Mutating a nanobody against the chromosome partition protein Smc

The target was the chromosome partition protein Smc from a termite gut metagenome, possibly just one domain of it.

Target sequence: MRAFVAVRQSLILSISHSNEIEELRNEIKNEIRLLSLELSEIHEDINALNKSQENTDEQIEDLFQAFAKLSAQIQSKTAQLERIKIKGFKNPQ

Starting nanobody: EVQLVESGGGLVQTGDSLRLSCAASGSISSSLPMAWFRQAPGKQRELVARVYGIGLTLYADFAKVRFTISRDTAKQTVYLQMSSLRPEDTAVYYCAVGASSNPYWGQGTQVTVSS

A model of the two together, with the target as the first chain:
């Protein structure tokens, strides 16, 4: 009896832990999607500013720095997603 | 569908302050930039200020010192605090959401600054 209960409890905990990992992965994917959308919006504004000539070099520099910051955040989140993949189970290529 | 409702415009005197508000109805992504534009009679619509989801703010040269843009993400609302108003600030002020190439626009609120 106790051995069967322990095995069943271990399986339930493993299934619950797998669901938590999947939820975390989906949160990170959604964060990457939202950051990528903002990156695209900033890229469009850089292009518009370059065409209009109505803005200063300071504004363009600020947008490039925001672009770089968002790119770094996306890279960090992508690395986090890859670490969770490796910890969860082996992914054959 | 997103609708933008501006408020806070009106008739004021030179040197006064005004605070404009714009609330979005419907769900919008916090990743979209929010902005204020203005259009004076006979002039092209021009950017006043823009705030991005990452927190970066951009101002037109005329607005840098006297105006402050801010947002409340939970309320989906953007504000423009205008100080030391001058007659040349007289315009219809428009709220915008999204990149400048194709934003959602509000209907505008009139700001008139008398001498």
């Amino acid at each position: 009896m106790r051995a069967f209960v322990a095995v069943r409890q271990s399986l339930i905990l493993s299934i619950s832990h797998s669901n938590e990992i999947e939820e975390l992965r989906n949160e990170i994917k959604n964060e990457i999607r939202l950051l990528s959308l903002e990156l695209s919006e900033i890229h469009e504004d850089i292009n518009a500013l370059n065409k209009s000539q109505e803005n200063t070099d300071e504004q363009i520099e600020d947008l490039f720095q925001a672009f770089a910051k968002l790119s770094a955040q996306i890279q960090s989140k992508t690395a986090q997603l890859e670490r969770i993949k490796i910890k969860g189970f082996k992914n054959p290529q | 569908e997103v609708q933008l409702v501006e408020s806070g415009g009106g008739l004021v005197q030179t040197g006064d302050s005004l605070r404009l508000s714009c609330a979005a109805s419907g769900s919008i992504s916090s990743s979209l930039p929010m902005a204020w534009f203005r259009q004076a009679p006979g002039k092209q619509r021009e950017l006043v200020a823009r705030v991005y989801g990452i927190g970066l703010t951009l101002y037109a040269d005329f607005a840098k010192v006297r105006f402050t843009i801010s947002r409340d993400t939970a309320k989906q609302t953007v504000y423009l605090q205008m100080s030391s108003l001058r007659p040349e600030d007289t315009a219809v002020y428009y709220c915008a959401v999204g990149a400048s190439s194709n934003p959602y626009w509000g209907q505008g609120t009139q700001v008139t600054v008398s001498s």

Every structure and binding outcome here was predicted by computation rather than measured.

The first step changed the binder's serine 31 to isoleucine and glycine 53 to serine, numbering sequentially along the chain. Ser31, in CDR1, had hydrogen-bonded to the target's Leu34 backbone and touched Leu37 and Glu38, while Gly53, in CDR2, bonded to Glu38 through its backbone. Predicted engagement intensified, and the variant became the parent sequence. In a shifted pose, Ile31 lay against the target's Glu31, Leu34 and Leu35, and Ser53 added a side-chain bond to Glu38. Either gain could have helped.

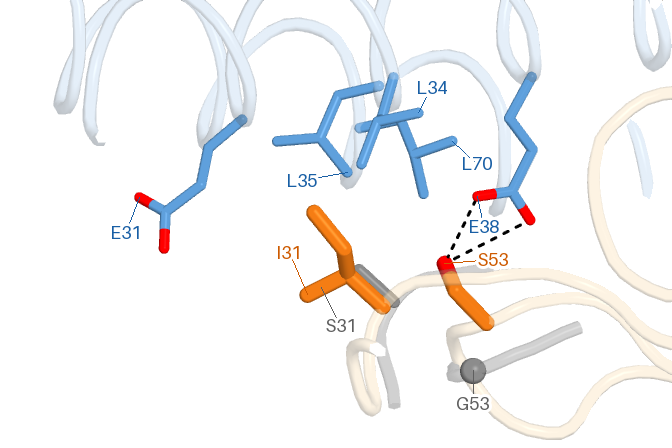
Serine 31 to isoleucine and glycine 53 to serine, with the old binder overlaid on the new pose: old side chains gray, new ones orange, and target Glu31, Leu34, Leu35 and Glu38 blue. In every panel, a dashed line is a polar contact in that particular model; the text follows the consensus of the predictions, so the two can differ.

The second step took tyrosine 52 to serine and leucine 58 to aspartate. Tyr52 had rested on the target's Glu38, Ile42 and Leu63 and hydrogen-bonded to Asp45; Leu58 had touched Asp45 and Leu49. The pair made for a far worse predicted binder, with no reliable placement. Losing the ring and bringing a negative charge near Asp45 were both plausible causes.

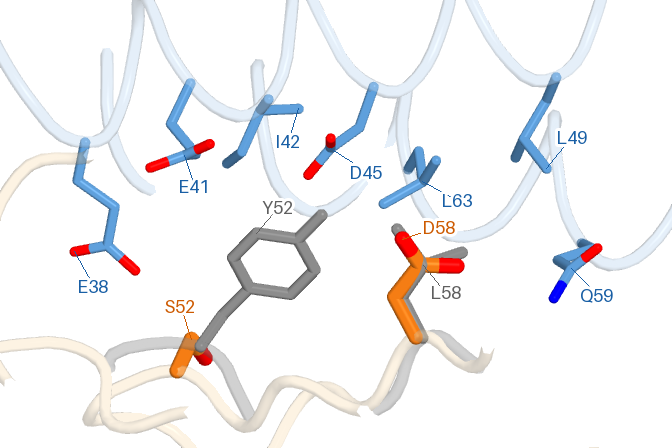
Tyrosine 52 to serine and leucine 58 to aspartate, overlaid on the earlier pose beside target Ile42, Asp45, Leu49 and Leu63.

Next came isoleucine 54 to tryptophan and leucine 56 to phenylalanine. Ile54 had contacted the target's Ala66, Lys69 and Leu70, and Leu56 its Asp62 and Leu63. Compared with the parent sequence, this was predicted to leave a far poorer binder. No convincing complex emerged, perhaps because the rings were too bulky against this helix.

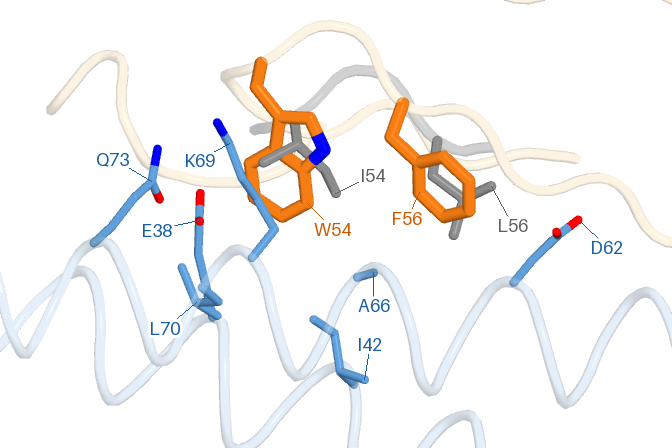
Isoleucine 54 to tryptophan and leucine 56 to phenylalanine, near target Asp62, Ala66, Lys69 and Leu70.

Step four combined proline 33 to serine with isoleucine 54 to valine. Pro33 had leaned on the target's Glu38, and Ile54 on Ala66, Lys69 and Leu70. With both mutations, the modelled hold loosened. Val54 kept those partners and Ser33 hydrogen-bonded to the target's Glu41, but the binder's Ser100 lost its own bond to Glu41. That exchange may not have repaid the loss of proline's rigidity.

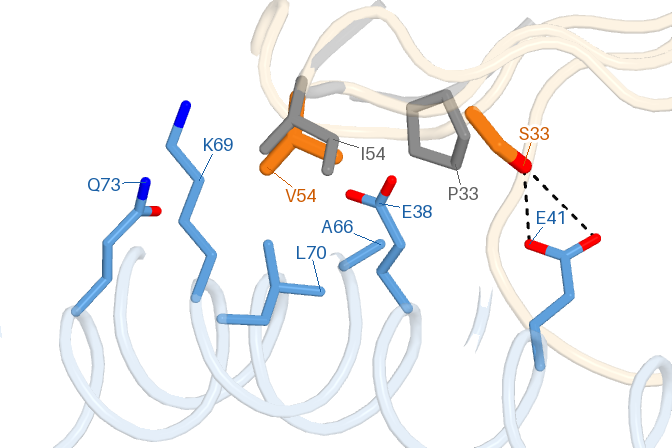
Proline 33 to serine and isoleucine 54 to valine, with target Glu38, Glu41, Ala66 and Leu70.

Step five changed alanine 99 to histidine in CDR3, where the alanine had touched the target's Leu37. Predicted engagement faded. His99 still touched Leu37, so the contacts did not explain the decline.

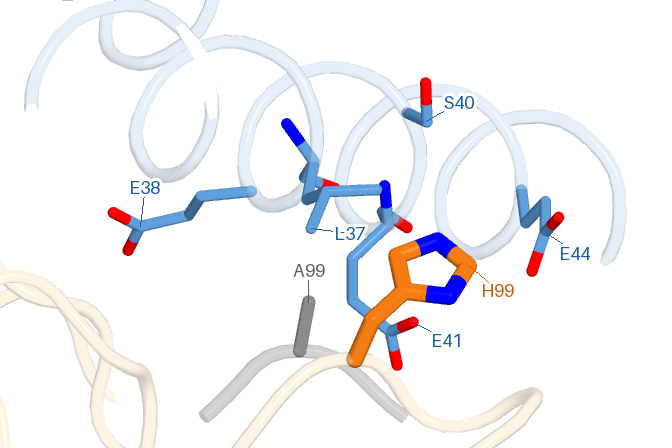
Alanine 99 to histidine, beside target Leu37, Ser40 and Glu41.

Step six paired arginine 50 to glutamine with serine 53 to threonine. Arg50 had formed salt bridges with the target's Glu41 and Asp45, and Ser53 hydrogen bonds with Glu38. The result was a far worse predicted binder that could not be placed with confidence. Neutral glutamine cannot form salt bridges, although threonine's extra methyl might also have interfered.

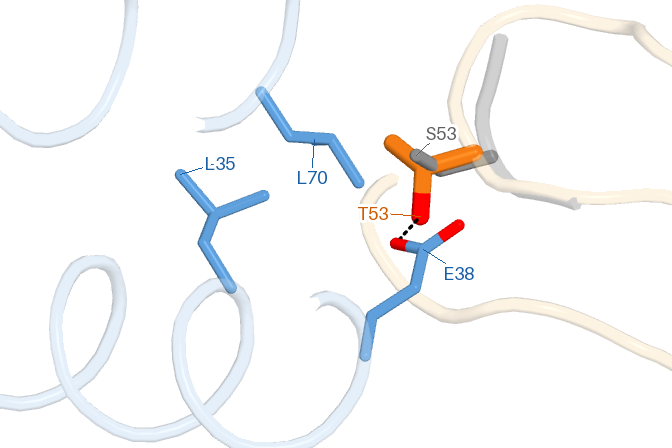
Serine 53 to threonine, near target Leu35, Glu38 and Leu70.

Step seven tried proline 33 to methionine, replacing the ring that sat against the target's Glu38. This was predicted to leave binding about unchanged, and the parent sequence stayed. Met33 reached both Glu38 and Glu41, while the binder's Ala99 lost the target's Leu37, possibly cancelling the gain.

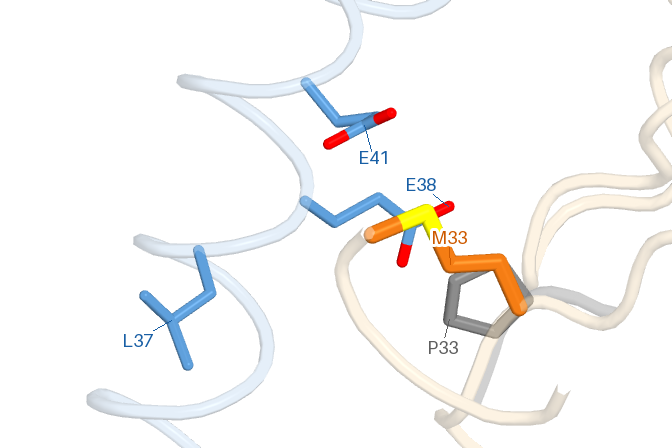
Proline 33 to methionine, with target Leu37, Glu38 and Glu41.

In step eight, the mutation was leucine 32 to glycine. The leucine had nestled against the target's Leu34. The predicted hold loosened sharply, leaving no dependable pose. Glycine removes a hydrophobic side chain and frees the backbone, so CDR1 may have lost its shape along with the contact.

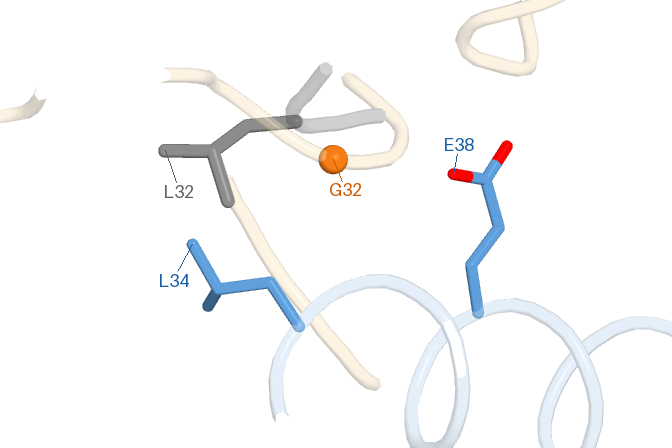
Leucine 32 to glycine, beside target Leu34 and Glu38.

Step nine changed arginine 50 to lysine. The arginine had lain against the target's Glu41 and paired its charge with Glu41 and Asp45. Modelled engagement strengthened, and Lys50 joined the parent sequence. Both salt bridges survived, without the packing against Glu41. The more compact charged group may have fitted better between the two acids.

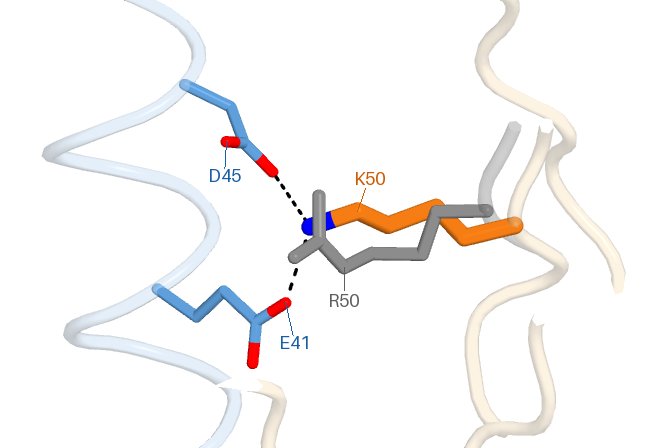
Arginine 50 to lysine, with target Glu41 and Asp45.

Step ten took tyrosine 52 to methionine. The tyrosine had spanned the target's Glu38, Ile42 and Leu63 while bonding to Asp45. This made for a far worse predicted binder, with no trustworthy pose. A flexible hydrophobic chain apparently could not replace a rigid ring tipped with a hydroxyl.

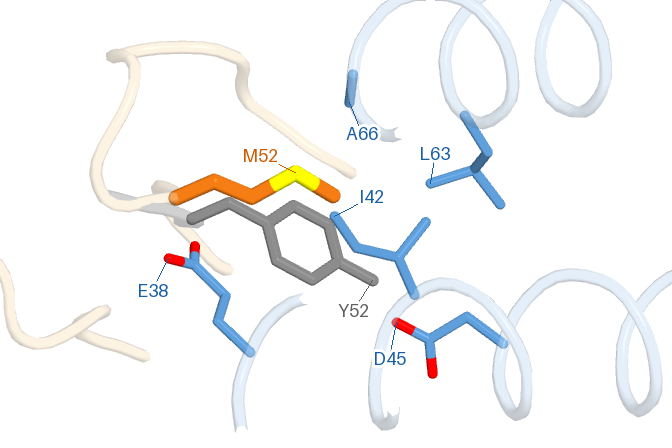
Tyrosine 52 to methionine, among target Glu38, Ile42, Asp45 and Leu63.

Step eleven tested isoleucine 54 to valine alone, at the contact with the target's Ala66, Lys69 and Leu70. Binding was predicted to stay about the same, and the mutation was not kept. Val54 retained Ala66 and Lys69 but lost Leu70. This tolerance suggested that Ser33 had been the liability in step four.

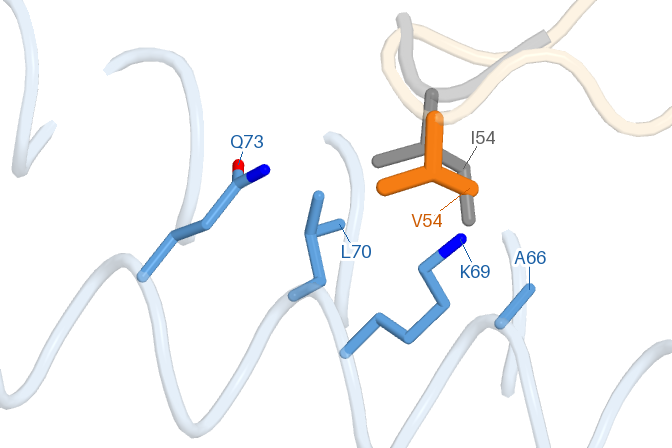
Isoleucine 54 to valine, near target Ala66, Lys69 and Leu70.

Step twelve combined tyrosine 52 to phenylalanine with tyrosine 59 to arginine. Tyr52 had supplied ring contacts and the bond to the target's Asp45, whereas Tyr59 only grazed the target's Gln59. The computed hold weakened greatly, and the placement became uncertain. The missing hydroxyl at 52 was a likely cause, though Arg59 could have contributed.

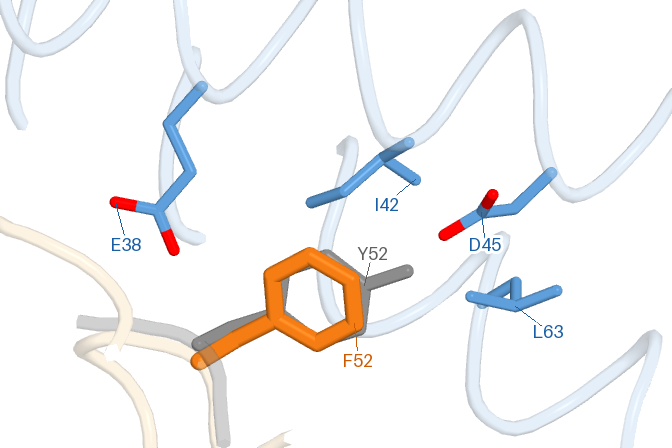
Tyrosine 52 to phenylalanine, with target Glu38, Ile42, Asp45 and Leu63.

Step thirteen changed tyrosine 59 to serine, at that same glancing contact with the target's Gln59. Predicted engagement intensified, and Ser59 was carried forward. It made no consistent target contact itself. Elsewhere, the binder's Ser30 gained a hydrogen bond to the target's Glu31, and Leu32 left the target's Leu34. The benefit seemed indirect, with no clear explanation in the contacts.

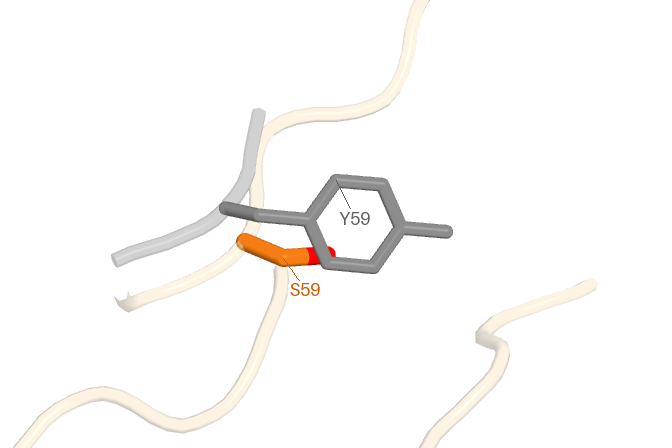
Tyrosine 59 to serine, with no target residue close enough to draw.

Step fourteen brought serine 29 to leucine and proline 33 to alanine. Ser29 had hydrogen-bonded to the target's Glu27 and Glu31, and Pro33 had touched Glu38. Together they made for a far worse predicted binder. Leu29 found no steady partner and Ala33 only brushed Glu38, while the binder's Ser30 and Ala99 lost Glu31 and Leu37, respectively. CDR1 probably suffered from losing polar anchors, proline's stiffness, or both.

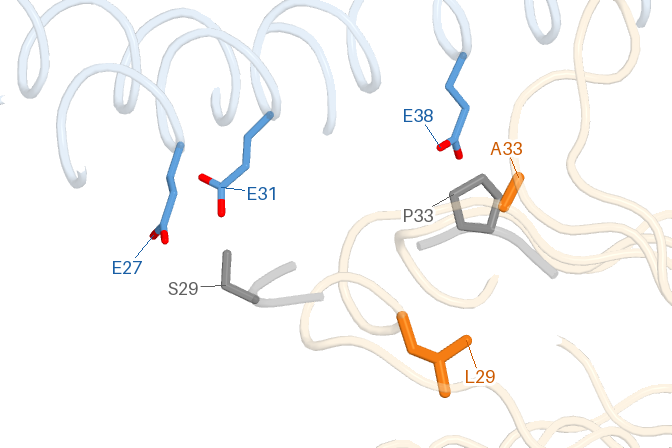
Serine 29 to leucine and proline 33 to alanine, near target Glu27, Glu31 and Glu38.

Step fifteen paired serine 53 to glycine with isoleucine 54 to valine. Ser53 had bonded to the target's Glu38, and Ile54 had covered Ala66, Lys69 and Leu70. This was predicted to leave a far poorer binder than the parent sequence. Gly53 kept only the backbone bond and Val54 only Leu70, with mixed gains and losses elsewhere. Since valine alone had been tolerated earlier, the lost serine hydroxyl was the stronger suspect.

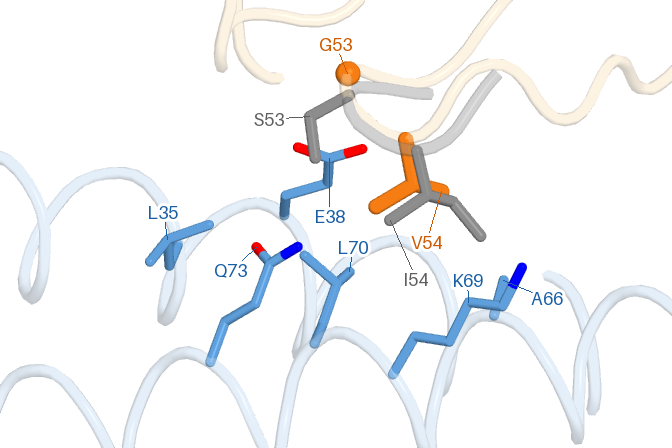
Serine 53 to glycine and isoleucine 54 to valine, with target Glu38, Ala66, Lys69 and Leu70.

Step sixteen changed tyrosine 52 to leucine and leucine 58 to glutamine. Both original residues had contacted the target's Asp45, with Tyr52 also reaching Glu38, Ile42 and Leu63. The predicted hold loosened drastically, and no credible pose remained. Removing the tyrosine probably mattered, although the effect of Gln58 could not be separated.

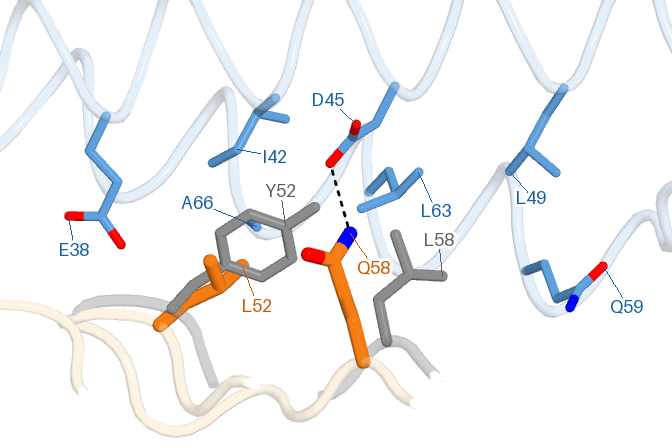
Tyrosine 52 to leucine and leucine 58 to glutamine, beside target Ile42, Asp45, Leu49 and Leu63.

Step seventeen combined isoleucine 54 to valine with leucine 56 to asparagine. Ile54 had sat on the target's Ala66, Lys69 and Leu70, and Leu56 on Asp62 and Leu63. Modelled engagement strengthened, and both mutations entered the parent sequence. Val54 kept the same partners, while Asn56 touched Ala66 and hydrogen-bonded to Lys69 and to Asp62's side chain and backbone. The binder's Ile28 and Ile31 also gained packing, though Ser30 lost its bond. Given valine's earlier neutrality, the likely explanation was that an amide suited these charged neighbors better than leucine.

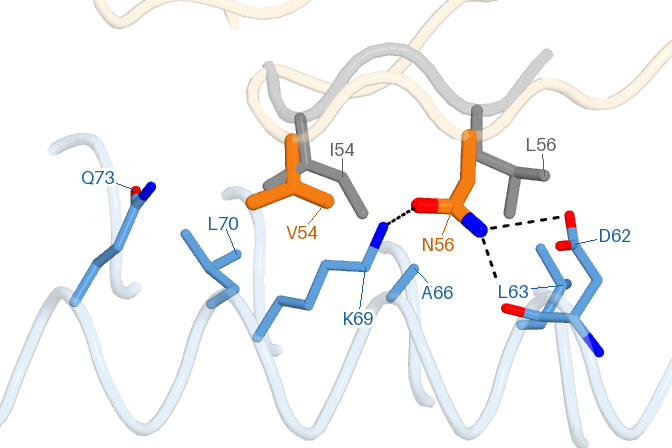
Isoleucine 54 to valine and leucine 56 to asparagine, with target Asp62, Ala66, Lys69 and Leu70.

Step eighteen took tyrosine 52 to phenylalanine and leucine 58 to valine. Tyr52 had bonded to the target's Asp45 alongside its ring contacts, and Leu58 had touched Asp45 and Leu49. The pair made for a far worse predicted binder. Phe52 kept the ring contacts and added Ala66, but lacked the Asp45 bond. Val58 moved to the target's Asp62 and Leu63, and the binder's Asn56 lost a bond to Asp62. This again suggested that the hydroxyl mattered, though phenylalanine was never tested alone.

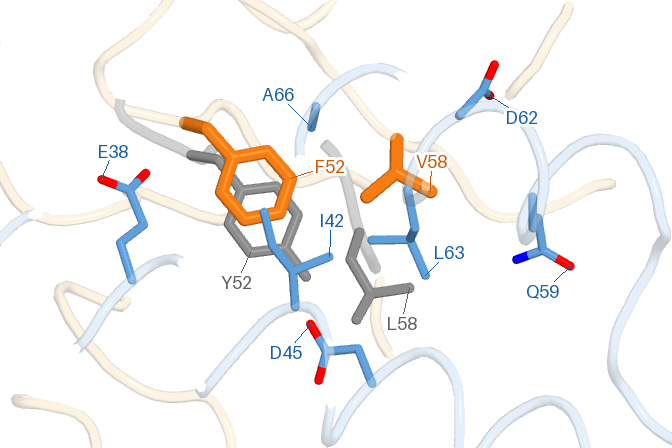
Tyrosine 52 to phenylalanine and leucine 58 to valine, near target Ile42, Asp45, Asp62 and Leu63.

The best design came from step seventeen and was predicted to bind far better than the starting nanobody. It carried Ile31, Lys50, Ser53, Val54, Asn56 and Ser59.

Final sequence: EVQLVESGGGLVQTGDSLRLSCAASGSISSILPMAWFRQAPGKQRELVAKVYSVGNTLSADFAKVRFTISRDTAKQTVYLQMSSLRPEDTAVYYCAVGASSNPYWGQGTQVTVSS

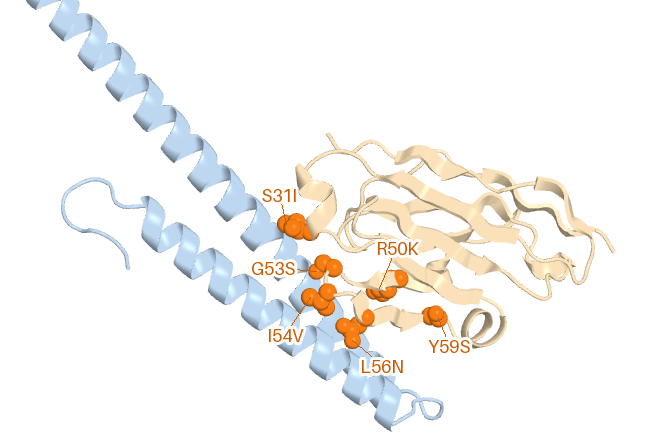
The whole final complex, with the target pale blue, the binder pale orange and the side chains that differ from the start as orange spheres.

The predictions favored a binder whose CDR2 met the target's acidic stripe of Glu38, Glu41 and Asp45. That meant a positive charge at 50, preferably lysine, a small hydrogen-bonding serine at 53, and tyrosine at 52, with its ring on the target's Ile42 and Leu63 and its hydroxyl on Asp45. Every variant lacking that tyrosine fared far worse. Along the target's stretch from Asp62 to Leu70, they favored isoleucine or valine at binder position 54 and a polar asparagine at 56. In CDR1, hydrophobic Ile28, Ile31 and Leu32 covered the target's Leu34 and Leu35. Away from direct contact, serine was preferred over tyrosine at 59.

The predictions argued against glycine at binder position 32 and histidine at 99. With less certainty, because these mutations came in pairs, they also discouraged large aromatics at 54 and 56, a neutral residue at 50, serine or alanine at 33, and replacing Ser29, Ser53 or Leu58.